# Shaping a nanobody against a bacterial carrier domain

The starting design is a nanobody that sits against a largely helical patch of its target, a carrier domain-containing protein from a Bacteroidota bacterium. All structures and outcomes here are computed predictions, unverified by experiment.

Target: MKAVDPVEFINHIRELLELEDSVEINLDSKHSDIEEWDSLVVLSFMAMVKEEYGVEIGGEDVRKATTLRHFYELISHKPLVNIEKK

Starting nanobody: QVQLQESGGGLVQAGGSLRLSCAASGSLLRLYAFGWYRQAPGKEREFVAGINFLGSTLYADSVKGRFTISRDNDTVYLQMNSLKPEDTAVYYCAALLHEYPSSEKRFDYWGQGTQVTVSS

Predicted starting complex, target first:
């Protein structure tokens, strides 16, 4: 299991979604409750995870996840992958 | 300003194939992700397939195994095989311009749409 900082993980998601400071999210938040969470954002999330944590997640992983904690745990247990330059 | 133009739509018999193209014009090396959406008459627009700048793909369950998205620089393709009448819709190309992480607001761009009609 890799050490992933949960505060850093949530901050990356806040940046991805461009959330206002007053909007609260945490590991127990359901992605279905996040209005900005659409398929293009999911593609961006997959890229962020690969660049920041070296982990590749796919559509099946996204489909199975209910909360941000599920993604956090997935990232913590998946093997590292190389990031392609192109 | 980025403009997206779809092409490749048309009429095809069930079981047939079509290849859609989405050409992006403008400053395109910064496009973060591309997606295809579709909308049938009287229905809500739905996601079909997408690809990000790292090559990762995402597909709707209804098209998995039949559709393949790919990207060649500033052109995105959707290969549609084993077409069914329920695939009949206007297909839209969409793009997310904004790179992660960013302090700038995200921009979404949409094409005008191309009609795909699958006859039984």
């Amino acid at each position: 299991m890799k050490a992933v900082d949960p505060v850093e993980f949530i901050n990356h998601i806040r940046e991805l979604l461009e959330l206002e400071d007053s909007v609260e999210i945490n590991l127990d938040s359901k992605h279905s409750d996040i209005e900005e969470w659409d398929s293009l954002v999911v593609l961006s999330f997959m890229a962020m995870v690969k660049e920041e944590y070296g982990v590749e997640i796919g559509g099946e992983d996204v489909r199975k996840a209910t909360t941000l904690r599920h993604f956090y745990e997935l990232i913590s247990h998946k093997p590292l992958v190389n990031i392609e330059k192109k | 300003q980025v403009q997206l133009q779809e092409s490749g739509g048309g009429l095809v018999q069930a079981g047939g194939s079509l290849r859609l193209s989405c050409a992006a014009s403008g400053s395109l090396l910064r496009l973060y992700a591309f997606g295809w959406y579709r909308q049938a008459p009287g229905k809500e627009r739905e996601f079909v397939a997408g690809i990000n700048f790292l090559g990762s793909t995402l597909y709707a369950d209804s098209v998995k195994g039949r559709f393949t998205i790919s990207r060649d620089n500033d052109t995105v393709y959707l290969q549609m095989n084993s077409l069914k009448p329920e695939d009949t819709a206007v297909y839209y190309c969409a793009a997310l311009l904004h790179e992660y992480p960013s302090s700038e607001k995200r921009f979404d761009y949409w094409g005008q749409g191309t009609q795909v009609t699958v006859s039984s």

Numbering is sequential along each chain, without an antibody scheme. The binder's CDR2 loop makes most of the contact: Asn52 hydrogen-bonds to the backbone of target Leu43, while Phe53, Leu54, Ser56 and Leu58 line the helix from target Ser39 to Glu51. In the framework, binder Phe47 rests on target Ser39, and binder Asp61 forms a salt bridge with target Arg63, which also lies near binder Lys64.

Every mutation is in the binder, and each variant is compared with the running best.

## CDR2 and the neighboring loops

Q: Do p.Phe53Met and p.Arg106Gln make this a weaker binder?

A: Yes, it is predicted to be weaker. Phe53 lies against target Ala47 and Glu51, and Arg106 in CDR3 grazes target Asp38. The variant has no reliable pose, and either mutation could be responsible.

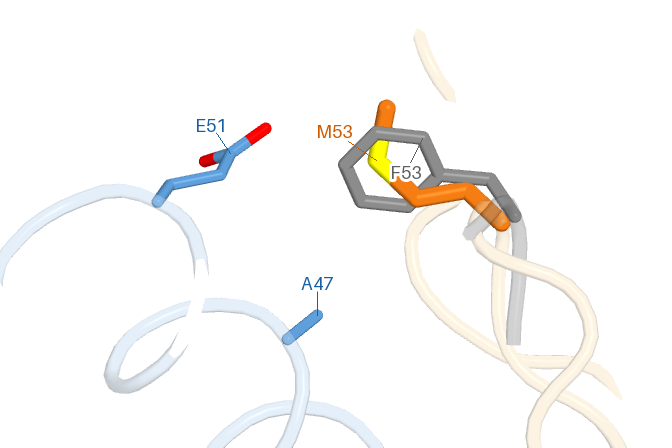
p.Phe53Met beside target Ala47 and Glu51, with the old side chain gray, the new one orange and target residues blue. In every panel, a dashed line is a polar contact in that particular model; only those that persist from model to model count as bonds in the text.

Q: Do p.Tyr32Arg and p.Asn52Arg make the association less stable?

A: Yes, far less stable in the model. Tyr32 in CDR1 only brushes target Ser44, but Asn52 bonds to the target backbone. A long arginine may not fit there, though the variant's placement is too uncertain to tell.

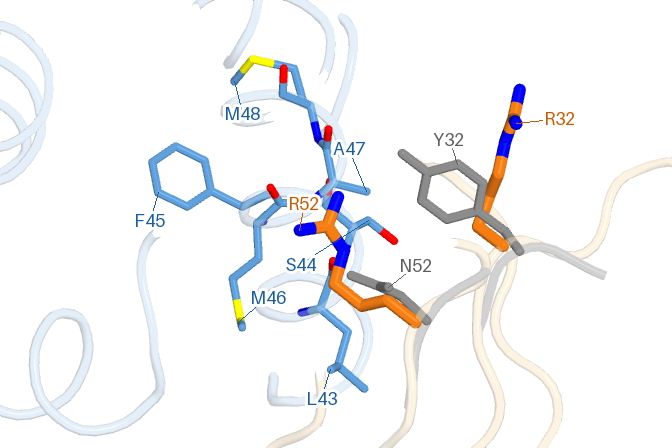
p.Asn52Arg and p.Tyr32Arg, overlaid on the earlier pose near target Leu43, Ser44 and Ala47.

Q: Say we introduce p.Tyr32Thr and p.Phe53Ala. Gain, loss or no real change?

A: No real change is predicted. Ala53 gives up the ring's packing, while Thr32 hydrogen-bonds to target Ser44. Binder Leu96 and Arg106 also pick up target Val41 and Glu18, respectively, so gains may offset the loss.

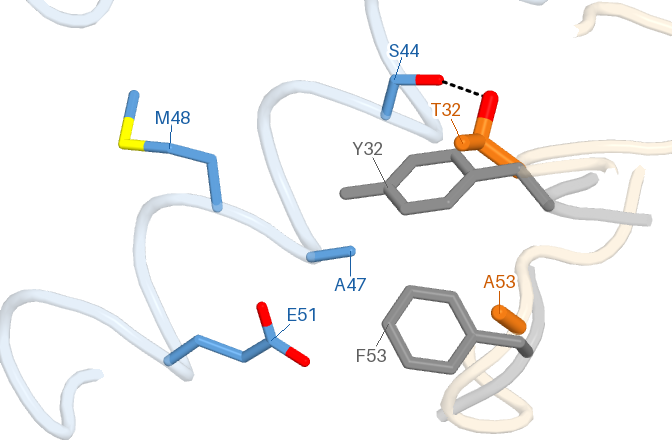
p.Phe53Ala and p.Tyr32Thr near target Ser44, Ala47 and Glu51.

Q: Does p.Gly50Arg bind more tightly or more loosely than the running best?

A: Far more loosely, by prediction, with no dependable pose. Gly50 in CDR2 just reaches target Leu43. Glycine has no side chain, and there is probably little room for one as large as arginine's.

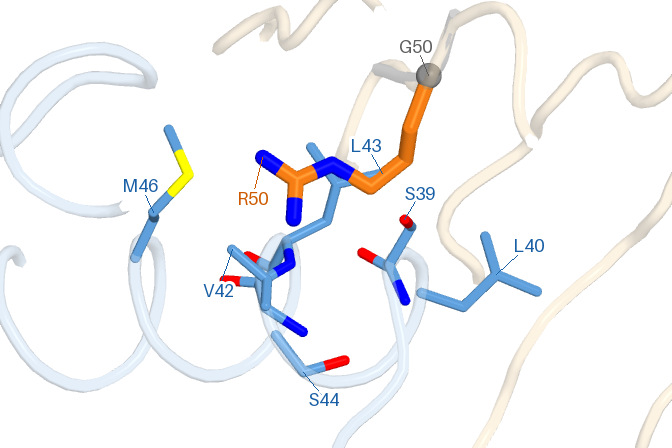
p.Gly50Arg, overlaid on the earlier pose near target Leu40 and Leu43.

Q: Could p.Leu96Glu with p.Tyr100Asn boost binding?

A: No, the pair is expected to reduce it, and leaves the pose unresolved. In CDR3, Leu96 lightly touches target Leu40, while Tyr100 has no lasting contact. A charge beside that greasy leucine is a plausible cost.

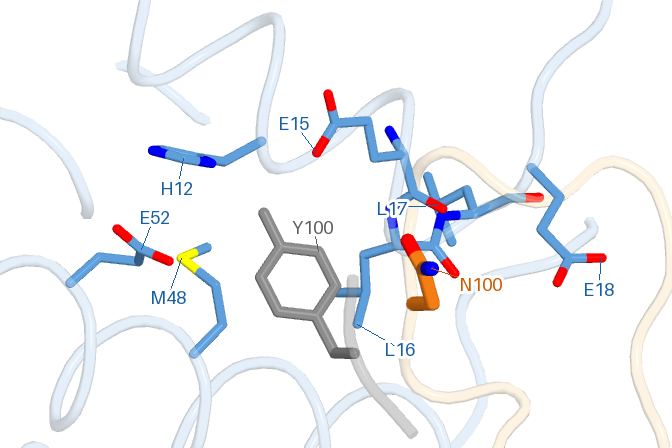
p.Tyr100Asn, overlaid on the earlier pose near target His12, Glu15 and Glu18.

Q: Would p.Gly50Phe and p.Ile51Arg weaken the binder?

A: Yes, the model finds it weaker and cannot place it firmly. Both original residues skim target Leu43. Crowding at position 50 is again possible, although the arginine may contribute.

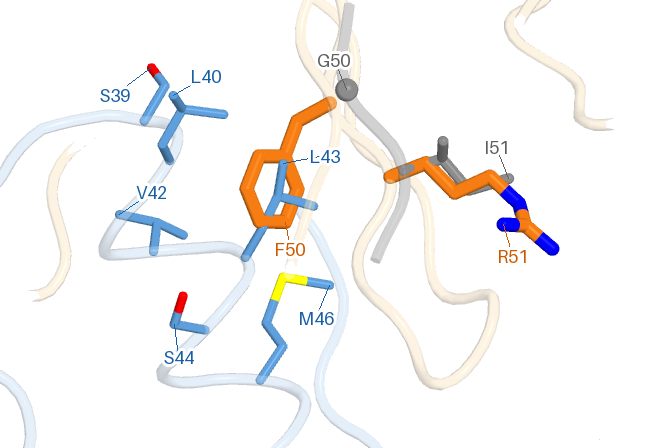
p.Gly50Phe and p.Ile51Arg, overlaid on the earlier pose near target Leu43.

Q: Do p.Asn52Tyr and p.Tyr100Asp destabilize the complex?

A: Yes, the predicted loss is large, and no clear pose emerges. Tyr100 has no steady partner to lose, so suspicion falls on swapping Asn52's small, backbone-bonding amide for a ring.

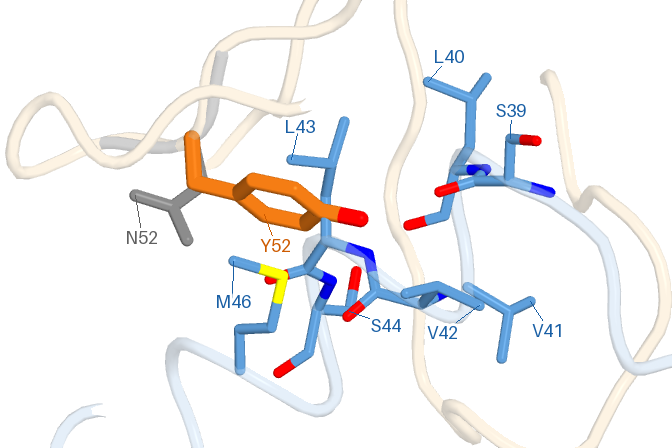
p.Asn52Tyr, overlaid on the earlier pose near target Leu43 and Met46.

Q: Suppose we make p.Gly50Trp and p.Glu104Arg. Gain, loss or neither?

A: A large computed loss, without a trustworthy pose. Glu104 in CDR3 has no regular target contact. Its charge reversal may matter, but bulk at position 50, beside target Leu43, is the recurring theme.

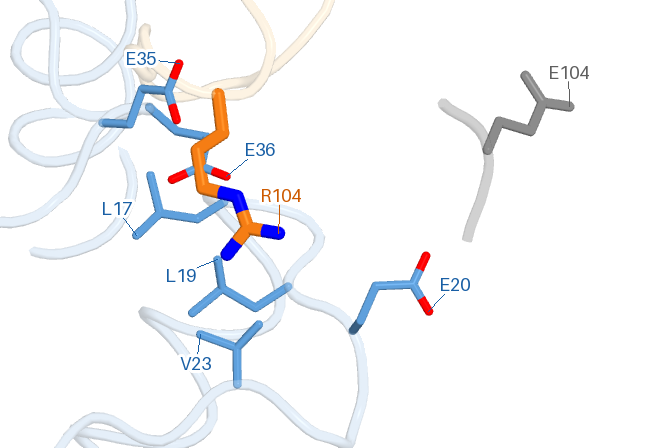
p.Glu104Arg, overlaid on the earlier pose near target Glu20, Glu35 and Glu36.

Q: With p.Leu58Trp and p.His98Asn, is binding tighter or looser?

A: Much looser, the model suggests, and the pose is uncertain. Leu58 nestles against target Ser39, Val42 and Leu43, whereas His98 in CDR3 has no stable partner. Tryptophan may be too large for leucine's niche.

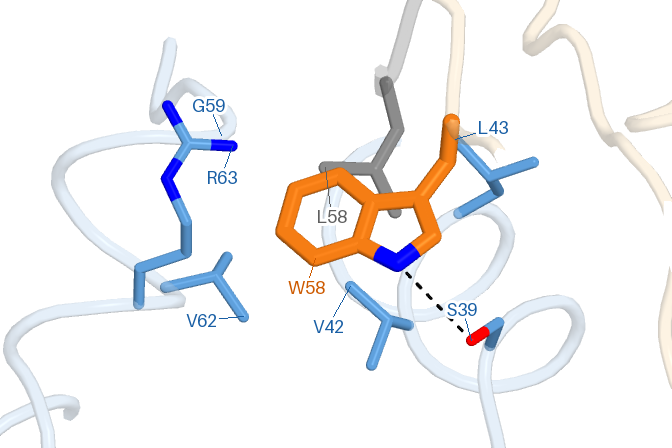
p.Leu58Trp near target Ser39, Val42 and Leu43.

## CDR1 and the edges of the site

Q: Could p.Leu28Ser boost affinity?

A: Yes, predicted binding improves, and this becomes the running best. Neither side chain at this CDR1 position holds on to the target, so the effect seems indirect. Elsewhere, binder Asn52 gains packing on target Ala47, and binder Ser56 a hydrogen bond to target Glu56.

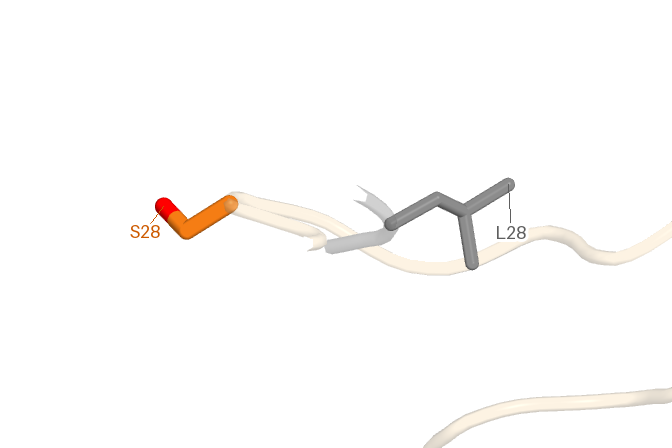
p.Leu28Ser, with the old binder overlaid on the new pose and no target residue close enough to draw.

Q: Do p.Leu54Tyr and p.Tyr100Arg make a weaker binder?

A: Not weaker, just equivalent in the prediction, so neither is kept. Tyr54 retains leucine's packing on target Ala47, Lys50 and Glu51 and reaches Ile83 and Glu84, but loses a backbone hydrogen bond to Lys50. Arg100 forms a salt bridge with target Glu18. Binder Tyr32 gains a bond to target Glu51, while binder Phe53 leaves Ala47. More contacts need not mean a better design.

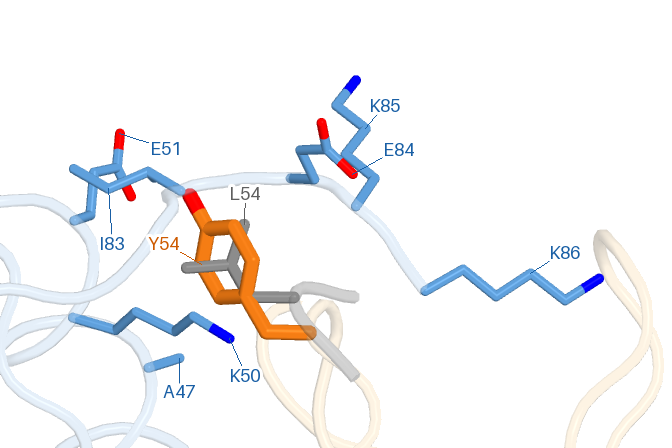
p.Leu54Tyr near target Ala47, Lys50, Glu51 and Ile83.

Q: Does p.Ser103Gly make the association less stable?

A: No, modelled stability is about the same. Serine and glycine both merely graze target Glu18 from CDR3, so the hydroxyl seems to add little. Ser103 stays.

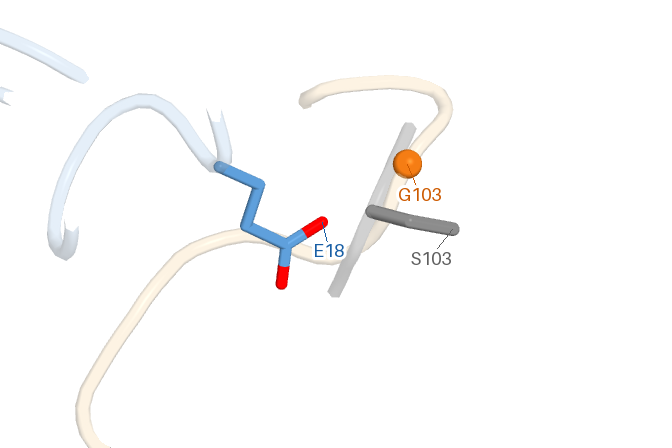
p.Ser103Gly beside target Glu18.

Q: Say we try p.Leu54Glu with p.Arg106Phe. Gain, loss or no change?

A: A large predicted loss, with no settled pose. Leu54 packs on target Ala47, Lys50 and Glu51, and a glutamate could be repelled by that last residue. Arg106 only brushes target Leu40 here, but removing its charge may also count.

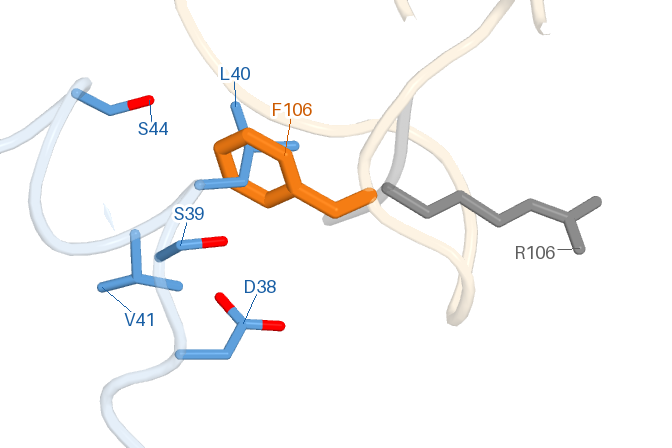
p.Arg106Phe, overlaid on the earlier pose near target Asp38 and Leu40.

## Along the central helix

Q: Does the variant with p.Ser56Leu and p.Leu96Met bind more tightly or more loosely?

A: More tightly, as modelled, and both mutations carry forward. Leu56 trades the hydrogen bond to target Glu56 for packing and still covers target Met46, a suitably nonpolar partner. Met96 keeps leucine's contact with target Leu40. Binder Arg106 gains a salt bridge to target Asp38, while binder Leu54 slips off Glu51. The credit belongs to the pair.

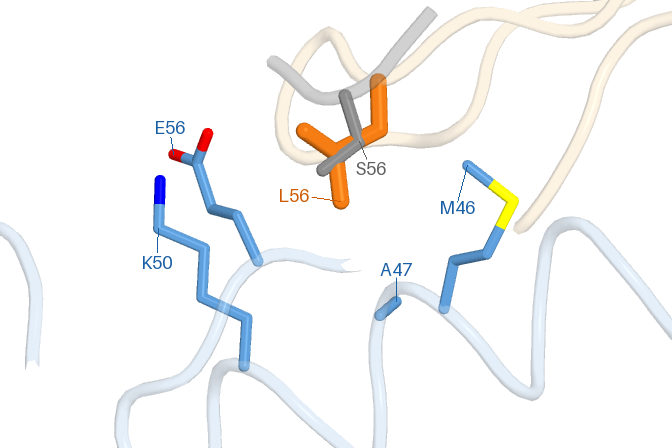
p.Ser56Leu near target Met46 and Glu56.

Q: Could p.Ala33Pro and p.Leu54Tyr strengthen binding?

A: Yes, that is the prediction, and both join the running best. Pro33 in CDR1 extends alanine's contact with target Leu43 to Ser44. Tyr54 adds target Glu51 and Ile83 to Ala47 and Lys50, and hydrogen-bonds to Glu51, which binder Phe53 releases. Tyr54 also appears in the earlier, neutral pair, so its own share is unclear.

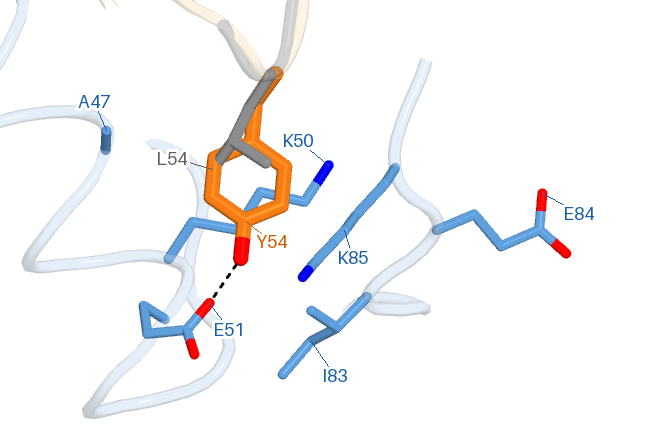
p.Leu54Tyr near target Lys50, Glu51 and Ile83.

Q: Does p.Asn52Thr weaken the binder?

A: Yes, it is predicted to be far weaker. Threonine still packs on target Leu43 and Ala47, but the hydrogen bond to the Leu43 backbone disappears. This lone mutation is the best evidence that the bond matters.

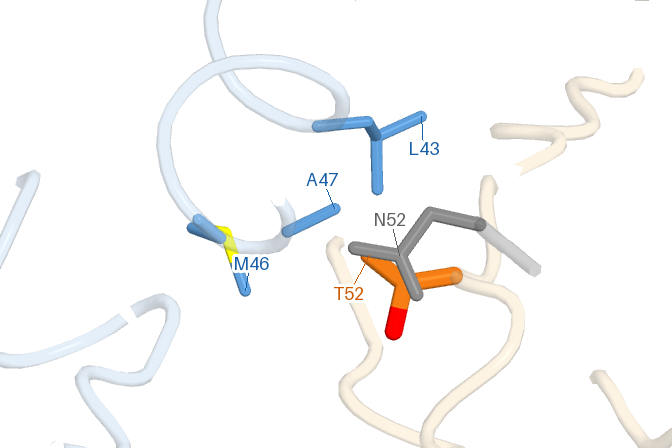
p.Asn52Thr near target Leu43 and Ala47.

Q: Does p.Phe53Trp destabilize the association?

A: No, computed stability stays level. Phe53 now hardly meets target Ala47 and Lys86. Tryptophan packs on Ala47 and Lys85 and makes a backbone-to-backbone bond with Lys86, while binder Leu31 and Tyr54 also gain contacts on this tail. The contacts do not explain the lack of benefit, and Phe53 stays.

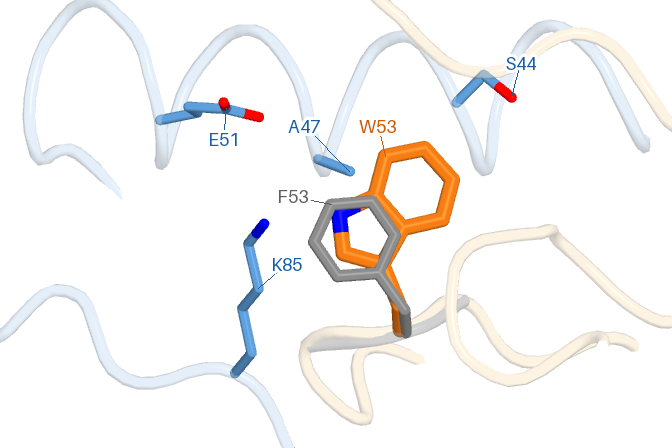
p.Phe53Trp near target Ala47 and Lys85.

Q: Suppose we combine p.Asn52Tyr and p.Met96Asn. Gain, loss or neither?

A: A large loss is predicted, with no convincing pose. The pair replaces both the backbone-bonding asparagine and the methionine covering target Leu40 and Val41, so either could be costly.

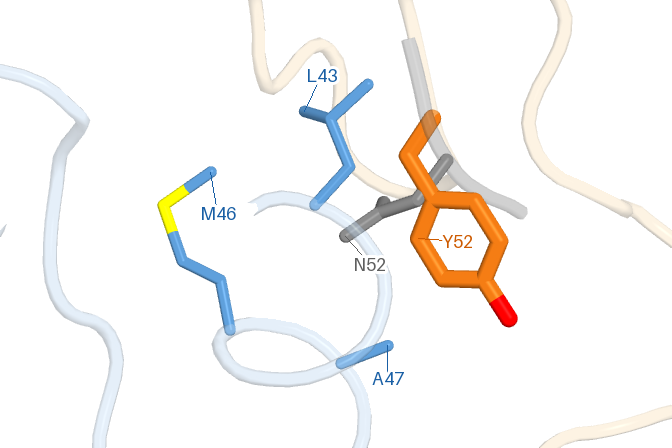
p.Asn52Tyr near target Leu43, Met46 and Ala47.

Q: Does p.Pro33Val bind more tightly or more loosely than the running best?

A: More tightly, by prediction, and it is kept. Proline touches target Leu43 and Ser44; branched valine touches Leu40 and Leu43, probably a better hydrophobic match. Binder His98 now packs on and hydrogen-bonds to target Ser44, and binder Tyr100 meets target His12.

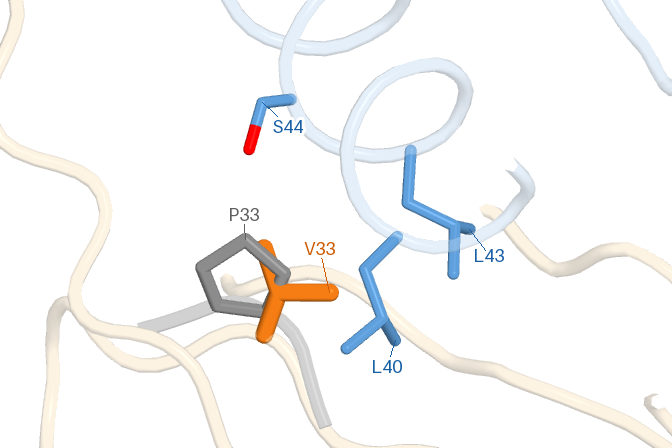
p.Pro33Val near target Leu40, Leu43 and Ser44.

## What this target wants

The best design carries p.Leu28Ser, p.Ala33Val, p.Leu54Tyr, p.Ser56Leu and p.Leu96Met. It is predicted to bind far better than the start, with a confidently modelled interface.

Final nanobody: QVQLQESGGGLVQAGGSLRLSCAASGSSLRLYVFGWYRQAPGKEREFVAGINFYGLTLYADSVKGRFTISRDNDTVYLQMNSLKPEDTAVYYCAAMLHEYPSSEKRFDYWGQGTQVTVSS

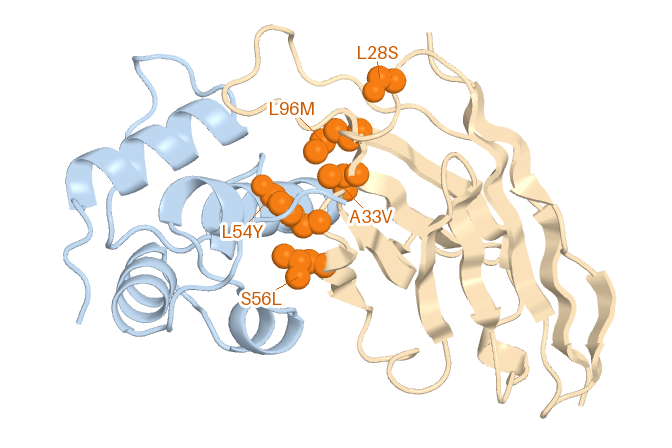
The final complex, with the target pale blue, the binder pale orange and side chains that differ from the start as orange spheres.

The predictions favor nonpolar cover for target Leu40, Leu43 and Met46, supplied by binder Val33, Tyr37, Leu56, Leu58 and Met96. They strongly favor asparagine at binder position 52, bonded to the Leu43 backbone. Tyr54 fits along target Ala47, Lys50 and Glu51, position 53 appears more forgiving, and serine is preferred to leucine at position 28.

Polar contacts surround this core: binder His98 with target Ser44, Tyr100 with target His12 and Glu15, Arg106 with target Asp38, and Lys64 with target Glu60. None of these binder positions is tested alone.

The predictions argue against bulk at binder position 50 and against replacing Asn52. More tentatively, since the evidence comes from paired mutations, they disfavor tryptophan at 58, glutamate at 54, polar or charged side chains at 96, and giving up Arg106.